# Redesigning a nanobody against the toxin RelE

The target is the addiction module toxin RelE from Bacteroidia.

Target sequence: MRIISKKALQDFYSQYPDSKIPLENWYRIVKKEQWTCFTDIKKTFNTVDNVGNKRYIFNIKGNDYRIVTIIQFTI

Starting nanobody, numbered sequentially along the chain: QVQLVESGGGLVQAGGSLRLSCAASGFTKKVWRMEWYRQAPGKEREGVAYILDDGHGTRYADSVKGRFTISRDNAKNTVYLQMNSLKPEDTAVYYCNVTRPITPYFAKTYWGQGTQVTVSA

Predicted complex (target, then binder):
Amino acid sequence: MRIISKKALQDFYSQYPDSKIPLENWYRIVKKEQWTCFTDIKKTFNTVDNVGNKRYIFNIKGNDYRIVTIIQFTI
Amino acid sequence: QVQLVESGGGLVQAGGSLRLSCAASGFTKKVWRMEWYRQAPGKEREGVAYILDDGHGTRYADSVKGRFTISRDNAKNTVYLQMNSLKPEDTAVYYCNVTRPITPYFAKTYWGQGTQVTVSA
Repeated sequence: MRIISKKALQDFYSQYPDSKIPLENWYRIVKKEQWTCFTDIKKTFNTVDNVGNKRYIFNIKGNDYRIVTIIQFTI
Repeated sequence: QVQLVESGGGLVQAGGSLRLSCAASGFTKKVWRMEWYRQAPGKEREGVAYILDDGHGTRYADSVKGRFTISRDNAKNTVYLQMNSLKPEDTAVYYCNVTRPITPYFAKTYWGQGTQVTVSA
């Protein structure tokens, strides 16, 4: 499973400080997870959106921020 | 300064049509995603439809598929919601939301103040 770098998170929340805690929480959870399908993601992040082409959109701090990432399930 | 101005709401009889507009200004880059949400009294806000910046990535809530059509005019930075065959359960405040990319992975969203749609039986 492909994860956005910690540096990318840090660069973003240096500009948007109120996103820091939600983004760090998101990163900590995602790094530990072994998702095998979209349903697994929704169990953890119930507002996650599958927008096609292996792209997933997470809502951060309600609807204030969004993460767009590619997730490729292996097993 | 980012501004979202919604218009087109009002009172309409069931079976009627309305077209909502939301003009977004104050953006120096093309917004990535434009959306409509709605909130009925006593209910949680729900997503209605969205459209991506290339016009191809559209999605609709199941409750509005076949009745509502989202579109955008990138030259005007304006998103539209054509609402046909309106039902009383479509009564809600409709909110415009835009997603502005800040980096390739992260975006900030912006909300309009809402426009009331009331559908009478």

All structures and binding effects here are computed predictions, not experimental measurements.

## Round 1: K108Y

Lys108, in the binder's CDR3 loop, rests against the target's Tyr16 and Tyr65. Looking at K108Y, the predicted binding verdict is unfavorable, and the starting design remains the current lead.

The variant has no reliable modelled binding position, so its contacts cannot be read. A rigid ring may fit beside these tyrosines less easily than lysine's flexible chain.

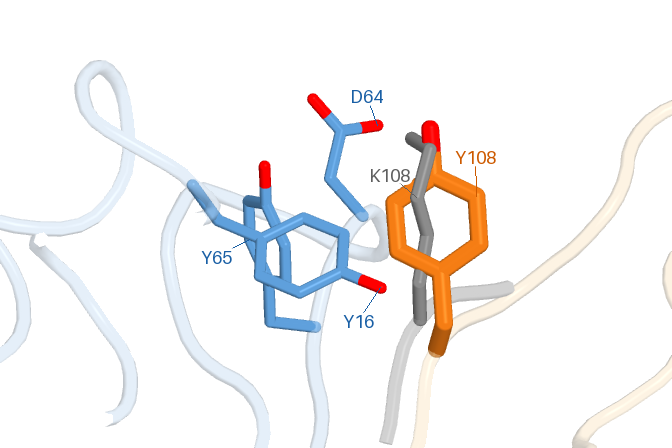
K108Y near the target's Tyr16, Asp64 and Tyr65, with the old side chain in gray, the new one in orange and target residues in blue. In every panel, a dashed line is a polar contact in that particular model; the discussion ignores those that don't recur across predictions.

## Round 2: Y50H/Y105E/K108F

Tyr50 in CDR2 only grazes the target's Asp49 and Val51. In CDR3, Tyr105 touches the target's Ile4 and makes a backbone hydrogen bond with Val68, while Lys108 lies against Tyr16 and Tyr65. The predicted effect of Y50H/Y105E/K108F is a much looser hold, and the set is dropped.

No dependable complex emerges. Placing a charge beside the hydrophobic Ile4 could be costly, as could another ring at 108, but the substitutions cannot be judged separately.

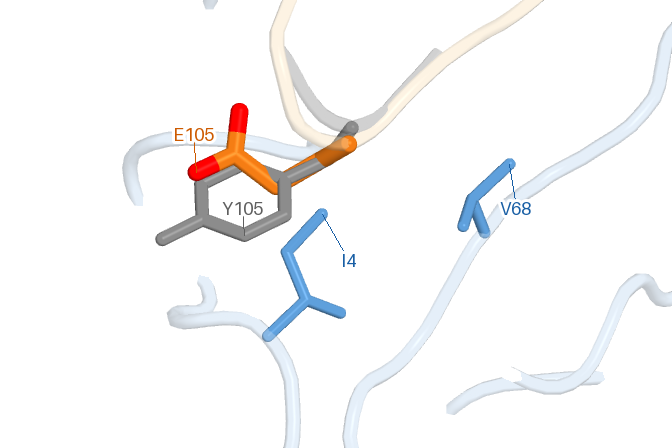
Y105E with the target's Ile4 and Val68.

## Round 3: T99D

Thr99 in CDR3 leans against the target's Arg66 and hydrogen-bonds to it. If T99D is introduced, binding is predicted to improve, and this variant becomes the current lead.

Asp99 stays against Arg66 and now forms a salt bridge with it, while the binder's Thr109 gains contact with the target's Tyr65. Aspartate is about the size of threonine, so it probably supplies a complementary charge without crowding the site.

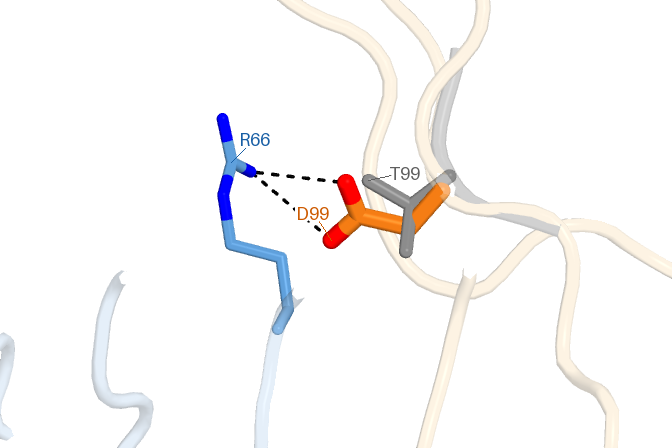
T99D with the target's Arg66.

## Round 4: K108Y/T109Q

Lys108 sits by the target's Tyr16 and Tyr65. Its CDR3 neighbor Thr109 runs along target residues Asn63 to Arg66, hydrogen-bonding to the backbone of Asn63 and Asp64. K108Y/T109Q is likely a large setback for predicted binding, and the current lead stands.

The binder cannot be placed with any certainty. K108Y was already unfavorable alone, so this result says little about glutamine at 109.

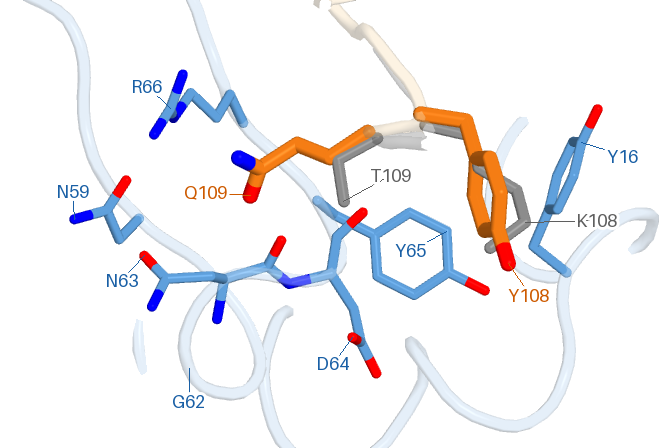
T109Q and K108Y with the target's Tyr16, Asn59 and Gly62 through Arg66.

## Round 5: Y50W/N97Q

The binder's Tyr50 now touches the target's Asp49, and Asn97 in CDR3 hydrogen-bonds to Arg66. In summary, Y50W/N97Q is a predicted improvement, and both substitutions enter the current lead.

Trp50 spans the target's Asp49 and Val51, and Gln97 keeps the hydrogen bond to Arg66. The broader ring plausibly covers more of the nonpolar valine, although the longer amide at 97 may also contribute.

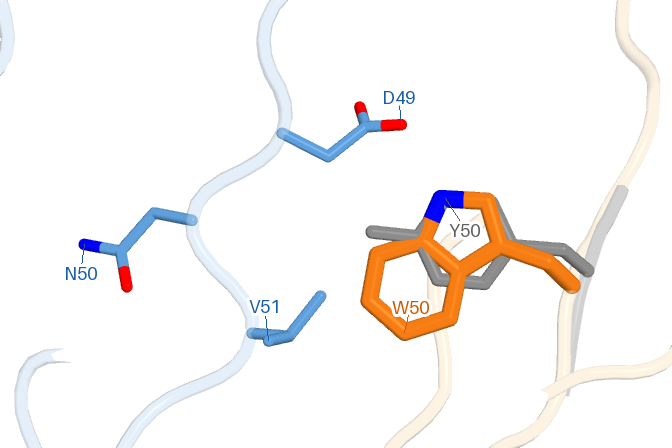
Y50W with the target's Asp49, Asn50 and Val51.

## Round 6: I102L/K108Y/T109Q

Ile102 in CDR3 nestles against the target's Phe12 and Tyr16. Lys108 meets Tyr16 and Tyr65, and Thr109 follows the target from Asn63 to Arg66. For I102L/K108Y/T109Q, the computed verdict is unfavorable, so none is kept.

Leu102 additionally reaches the target's Tyr65, and the binder's Thr103 picks up Phe12. However, Tyr108 trades Tyr16 for Asp64, and Gln109 lacks threonine's side-chain hydrogen bonds. The binder's Trp50 and Phe106 also lose touch with Asp49 and Ala8, respectively. These scattered losses may outweigh the gains.

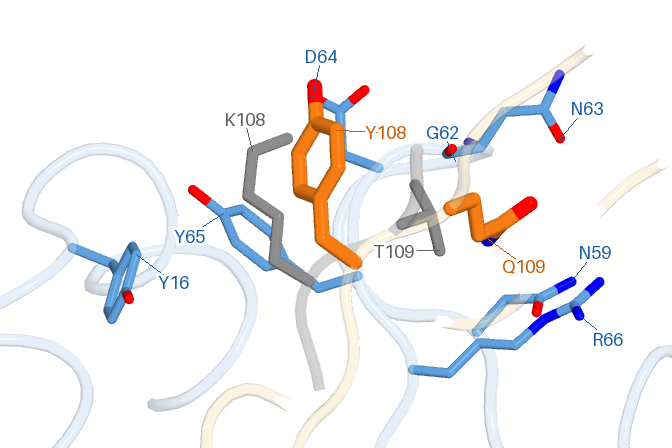
T109Q and K108Y beside target residues Tyr16, Asn59 and Gly62 through Arg66.

## Round 7: I102L/K108Y

Ile102 contacts the target's Phe12 and Tyr16, and Lys108 contacts Tyr16 and Tyr65. With I102L/K108Y, the modelled hold becomes much looser, and the current lead is unchanged.

Leu102 keeps both of isoleucine's partners, while Tyr108 retains only Tyr65. Losing the Tyr16 contact may matter, but it hardly explains so large a drop.

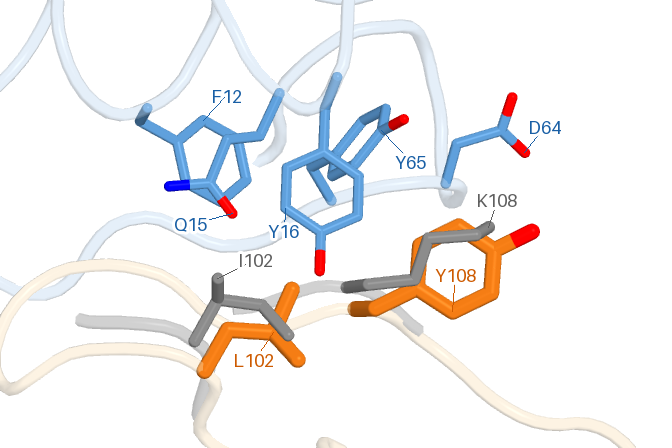
I102L and K108Y with the target's Phe12, Gln15, Tyr16, Asp64 and Tyr65.

## Round 8: K108Y

Lys108 still spans the target's Tyr16 and Tyr65, now in a binder carrying Trp50, Gln97 and Asp99. If K108Y is introduced alone here, binding is expected to be impaired, so lysine stays.

Tyr108 touches only Tyr65, and the binder's Trp50 slips away from the target's Asp49. Tyrosine has now fared poorly by itself in two backgrounds, suggesting that the site prefers lysine's flexibility, its positive charge, or both.

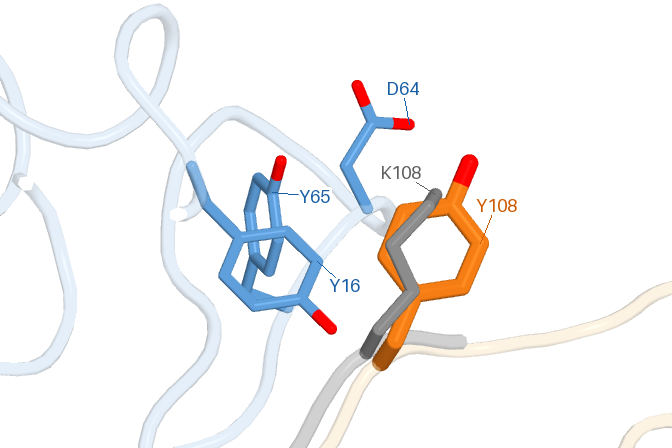
K108Y with the target's Tyr16, Asp64 and Tyr65.

## Round 9: Q97E/F106W/A107D

Gln97 hydrogen-bonds to the target's Arg66, and Ala107 pairs with that residue backbone to backbone. Phe106, also in CDR3, fills a hydrophobic pocket formed by the target's Ile4, Ala8, Leu9, Phe12, Leu23 and Ile67. Q97E/F106W/A107D is likely a major setback in predicted binding and is discarded.

The modelling yields no trustworthy arrangement. Tryptophan may overfill the pocket, or the new acids may repel the binder's Glu35 and Asp99, which already engage Arg66.

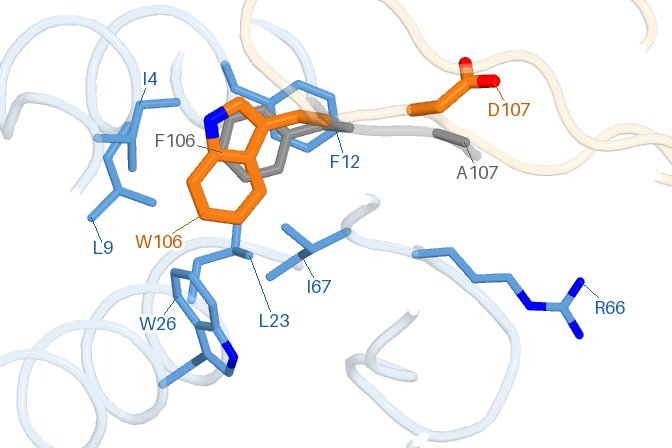
F106W and A107D with target residues including Ile4, Leu9, Phe12, Leu23, Trp26, Arg66 and Ile67.

## Round 10: P101R/T109N

Pro101 in CDR3 has no lasting contact with the target, whereas Thr109 hydrogen-bonds to the backbone of the target's Asn63 and Asp64. On balance, P101R/T109N is a predicted setback and is not carried forward.

Arg101 finds no steady partner either. Asn109 keeps most of threonine's contacts but loses the side-chain bond to Asp64, and the binder's Trp50 parts from the target's Asp49. The missing bond could be responsible, or removing proline could make the loop floppier.

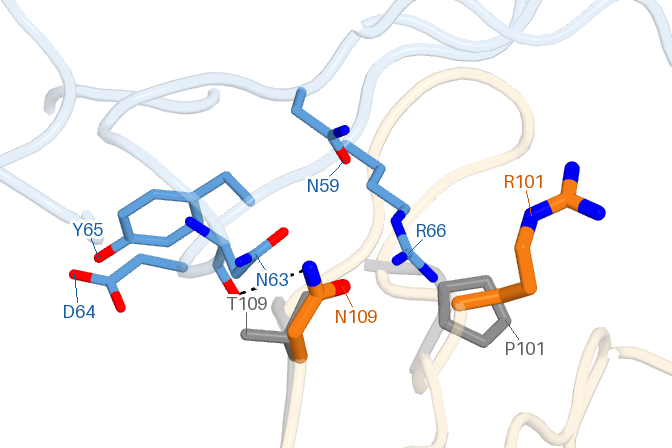
T109N and P101R with the target's Asn59 and Asn63 through Arg66.

## Round 11: I102L/A107L/T109Q

Ile102 lies against the target's Phe12 and Tyr16, Ala107 offers only a backbone hydrogen bond to Arg66, and Thr109 tracks Asn63 to Arg66. Looking at I102L/A107L/T109Q, the predicted verdict is favorable, and all three join the current lead.

Leu102 extends to the target's Tyr65. Leu107 preserves the backbone bond and adds side-chain contact with Arg66 and Val68, while Gln109 hydrogen-bonds to the backbone of Gly62 and Tyr65. Elsewhere, the binder's Trp32 moves from Val68 to Val51 and Ile57, its Arg33 and Leu52 lose contacts, and its Glu35 comes near the like-charged Asp49.

Filling the space beside alanine is a plausible gain. Still, I102L and T109Q previously appeared only alongside K108Y, so no single substitution can take the credit.

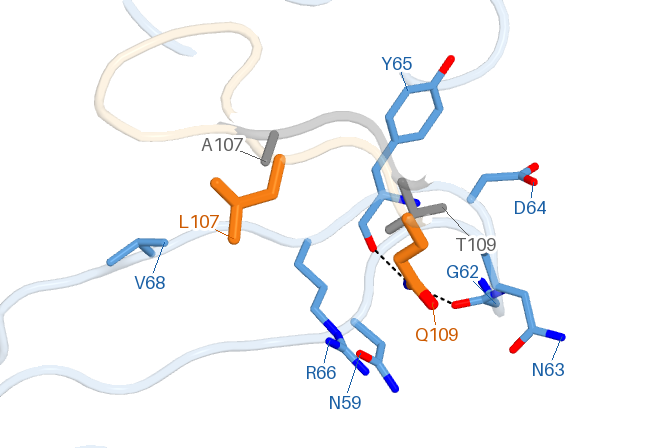
T109Q and A107L with the target's Asn59, Gly62 through Arg66, and Val68.

## Round 12: F106Y

Phe106 is enclosed by the target's Ile4, Leu9, Phe12, Leu23 and Ile67. F106Y loosens the predicted hold, so phenylalanine is retained.

Tyr106 no longer meets Ile4 or Leu9, and the binder's Lys108 loses a hydrogen bond that it makes to the target's Asp64 backbone in the current lead. The added hydroxyl probably suits this tight, oily pocket poorly and shifts the ring.

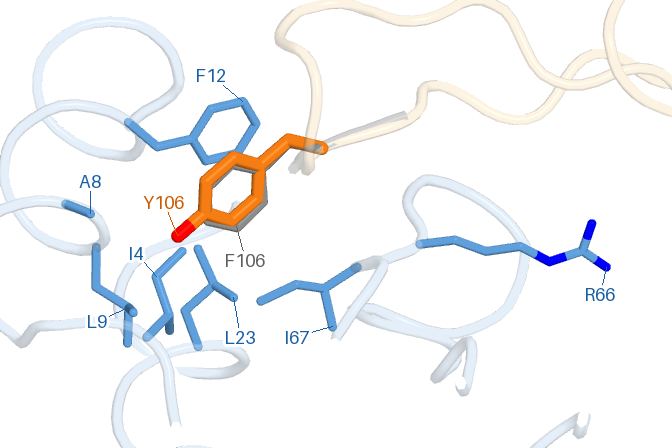
F106Y among the target's Ile4, Ala8, Leu9, Phe12, Leu23, Arg66 and Ile67.

## Round 13: L52Y/L102M

Leu52 in CDR2 has no consistent target partner, while Leu102 touches the target's Phe12, Tyr16 and Tyr65. If L52Y/L102M is introduced, the forecast is impaired binding, and both leucines stay.

Tyr52 reaches the target's Val51 and Phe106 regains Ala8, but Met102 misses Tyr65. The binder's Trp50 and Lys108 also lose hydrogen bonds to Asp49 and Asp64, respectively. Those losses seem to outweigh the new contacts and the easing of repulsion between the binder's Glu35 and Asp49.

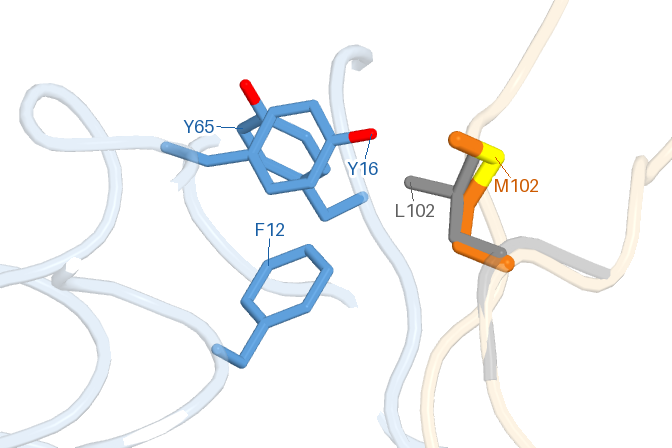
L102M with the target's Phe12, Tyr16 and Tyr65.

## Round 14: L102A/Y105F

Leu102 sits among the target's Phe12, Tyr16 and Tyr65, and Tyr105 rests on Ile4 with its backbone bonded to Val68. L102A/Y105F is likely a large setback for computed binding, and the current lead stays.

Phe105 reproduces tyrosine's contacts, but Ala102 falls short of Tyr65. The binder's Lys108 loses both its hydrogen bond and its salt bridge to the target's Asp64. Alanine may leave the aromatic patch underfilled, though a role for tyrosine's hydroxyl at 105 cannot be excluded.

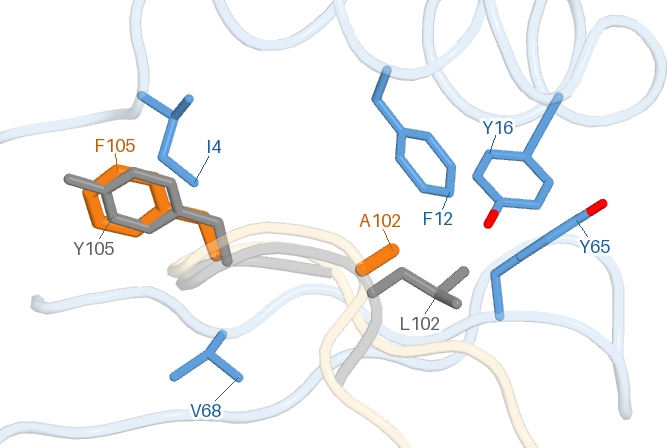
Y105F and L102A with the target's Ile4, Phe12, Tyr16, Tyr65 and Val68.

## Round 15: Q97W

Gln97 is one of the polar binder residues hydrogen-bonded to the target's Arg66. In short, Q97W is a severe predicted setback and is left behind.

No convincing bound structure is found. Both asparagine and glutamine can accept a hydrogen bond from arginine, whereas tryptophan lacks their amide oxygen and is probably too bulky here.

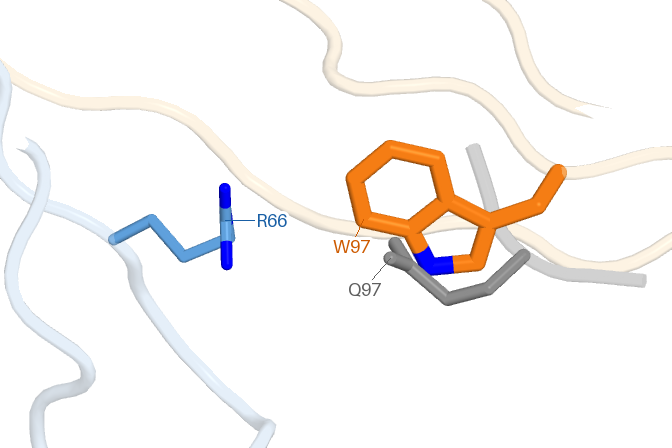
Q97W with the target's Arg66.

## Round 16: Q109L

Gln109 lies along the target's Asn63 to Arg66 and hydrogen-bonds to the backbone of Gly62 and Tyr65. For Q109L, the predicted binding verdict is unfavorable, so glutamine remains.

Leu109 covers the same surface and keeps the main-chain bond to Asp64, but its side chain cannot hydrogen-bond. The binder's Lys108 also loses its polar links to Asp64. Exposed target backbone seems to need a polar partner here, beyond a good fit in shape.

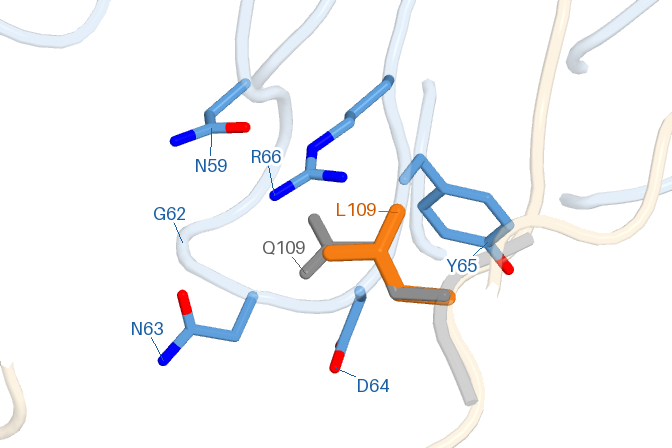
Q109L with the target's Asn59 and Gly62 through Arg66.

## Round 17: D99E/Y105R

Asp99 forms a salt bridge with the target's Arg66, while Tyr105 contacts Ile4 and the Val68 backbone. The expected effect of D99E/Y105R is a far looser hold, and neither is adopted.

The binding position becomes too uncertain to interpret. Glutamate might be too long for the salt bridge geometry, or arginine might sit badly against Ile4. Both charged replacements at 105 have fared poorly, though neither was tested alone.

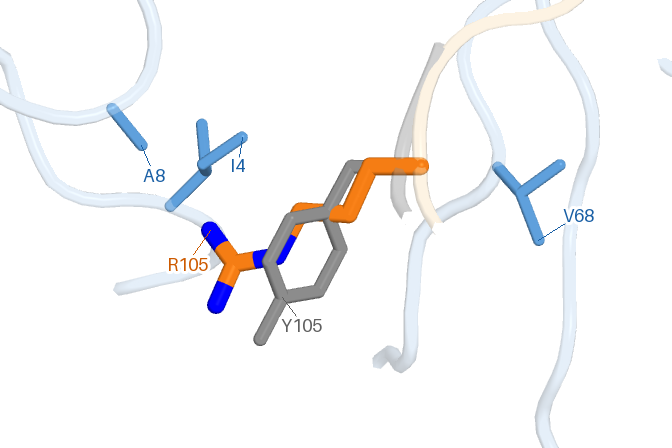
Y105R with the target's Ile4, Ala8 and Val68.

## Round 18: A49S/R100V

Neither the binder's framework residue Ala49 nor Arg100 in CDR3 makes steady contact with the target. If A49S/R100V is introduced, binding is predicted to improve greatly, and the pair enters the current lead.

Ser49 and Val100 do not engage the target either. Elsewhere, the binder's Arg45 gains a hydrogen bond to the target's Asn63, and Leu107 reaches Ile57. The substitutions may act indirectly by settling CDR3 or its supporting framework, but the contacts do not explain the size of the gain.

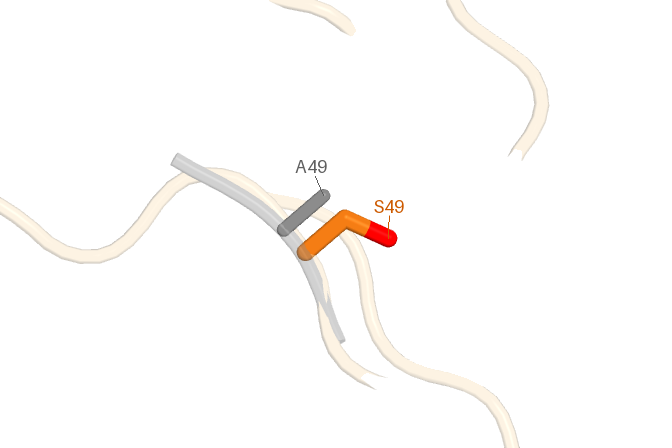
A49S, with no target residue close enough to be drawn.

## The final design and what RelE wants

The best design carries A49S/Y50W/N97Q/T99D/R100V/I102L/A107L/T109Q. It is predicted to bind far better than the start, with a confidently modelled interface.

Final sequence: QVQLVESGGGLVQAGGSLRLSCAASGFTKKVWRMEWYRQAPGKEREGVSWILDDGHGTRYADSVKGRFTISRDNAKNTVYLQMNSLKPEDTAVYYCQVDVPLTPYFLKQYWGQGTQVTVSA

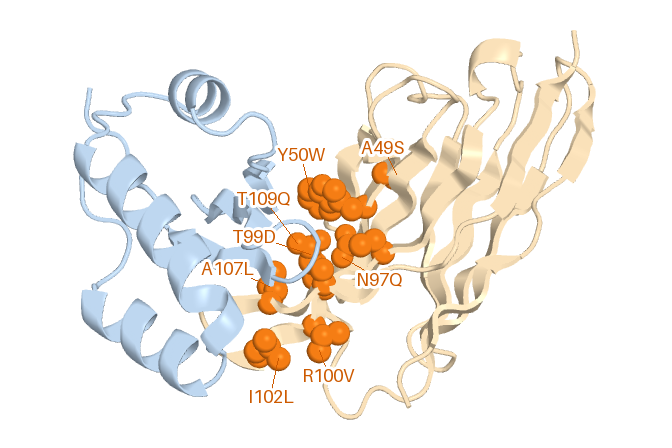
The whole final complex, with the target in pale blue, the binder in pale orange and side chains that differ from the start as orange spheres.

The predictions favor surrounding the target's Arg66 with acids and hydrogen-bond acceptors: the binder's Glu35, Tyr37, Gln97 and especially Asp99, whose benefit was seen in isolation. They also favor phenylalanine at 106 in the hydrophobic pocket, within a CDR3 stretch whose backbone pairs with the target's Asp64, Arg66 and Val68.

Around that core, the preferred binder has leucine at 102 against the target's aromatic patch, leucine at 107 over Ile57 and Val68, tyrosine at 105 beside Ile4, and tryptophan at 50 by Asp49 and Val51. It keeps a flexible, positive lysine at 108 near Asp64 and a polar glutamine at 109 for the target's backbone. Ser49 and Val100 are favored as a pair despite lacking direct contacts.

The clearest substitutions to avoid, according to the predictions, are tryptophan at 97, tyrosine at 106 or 108, and leucine at 109. A charge at 105, alanine at 102 and tryptophan at 106 also look risky, although they were only tried in combination.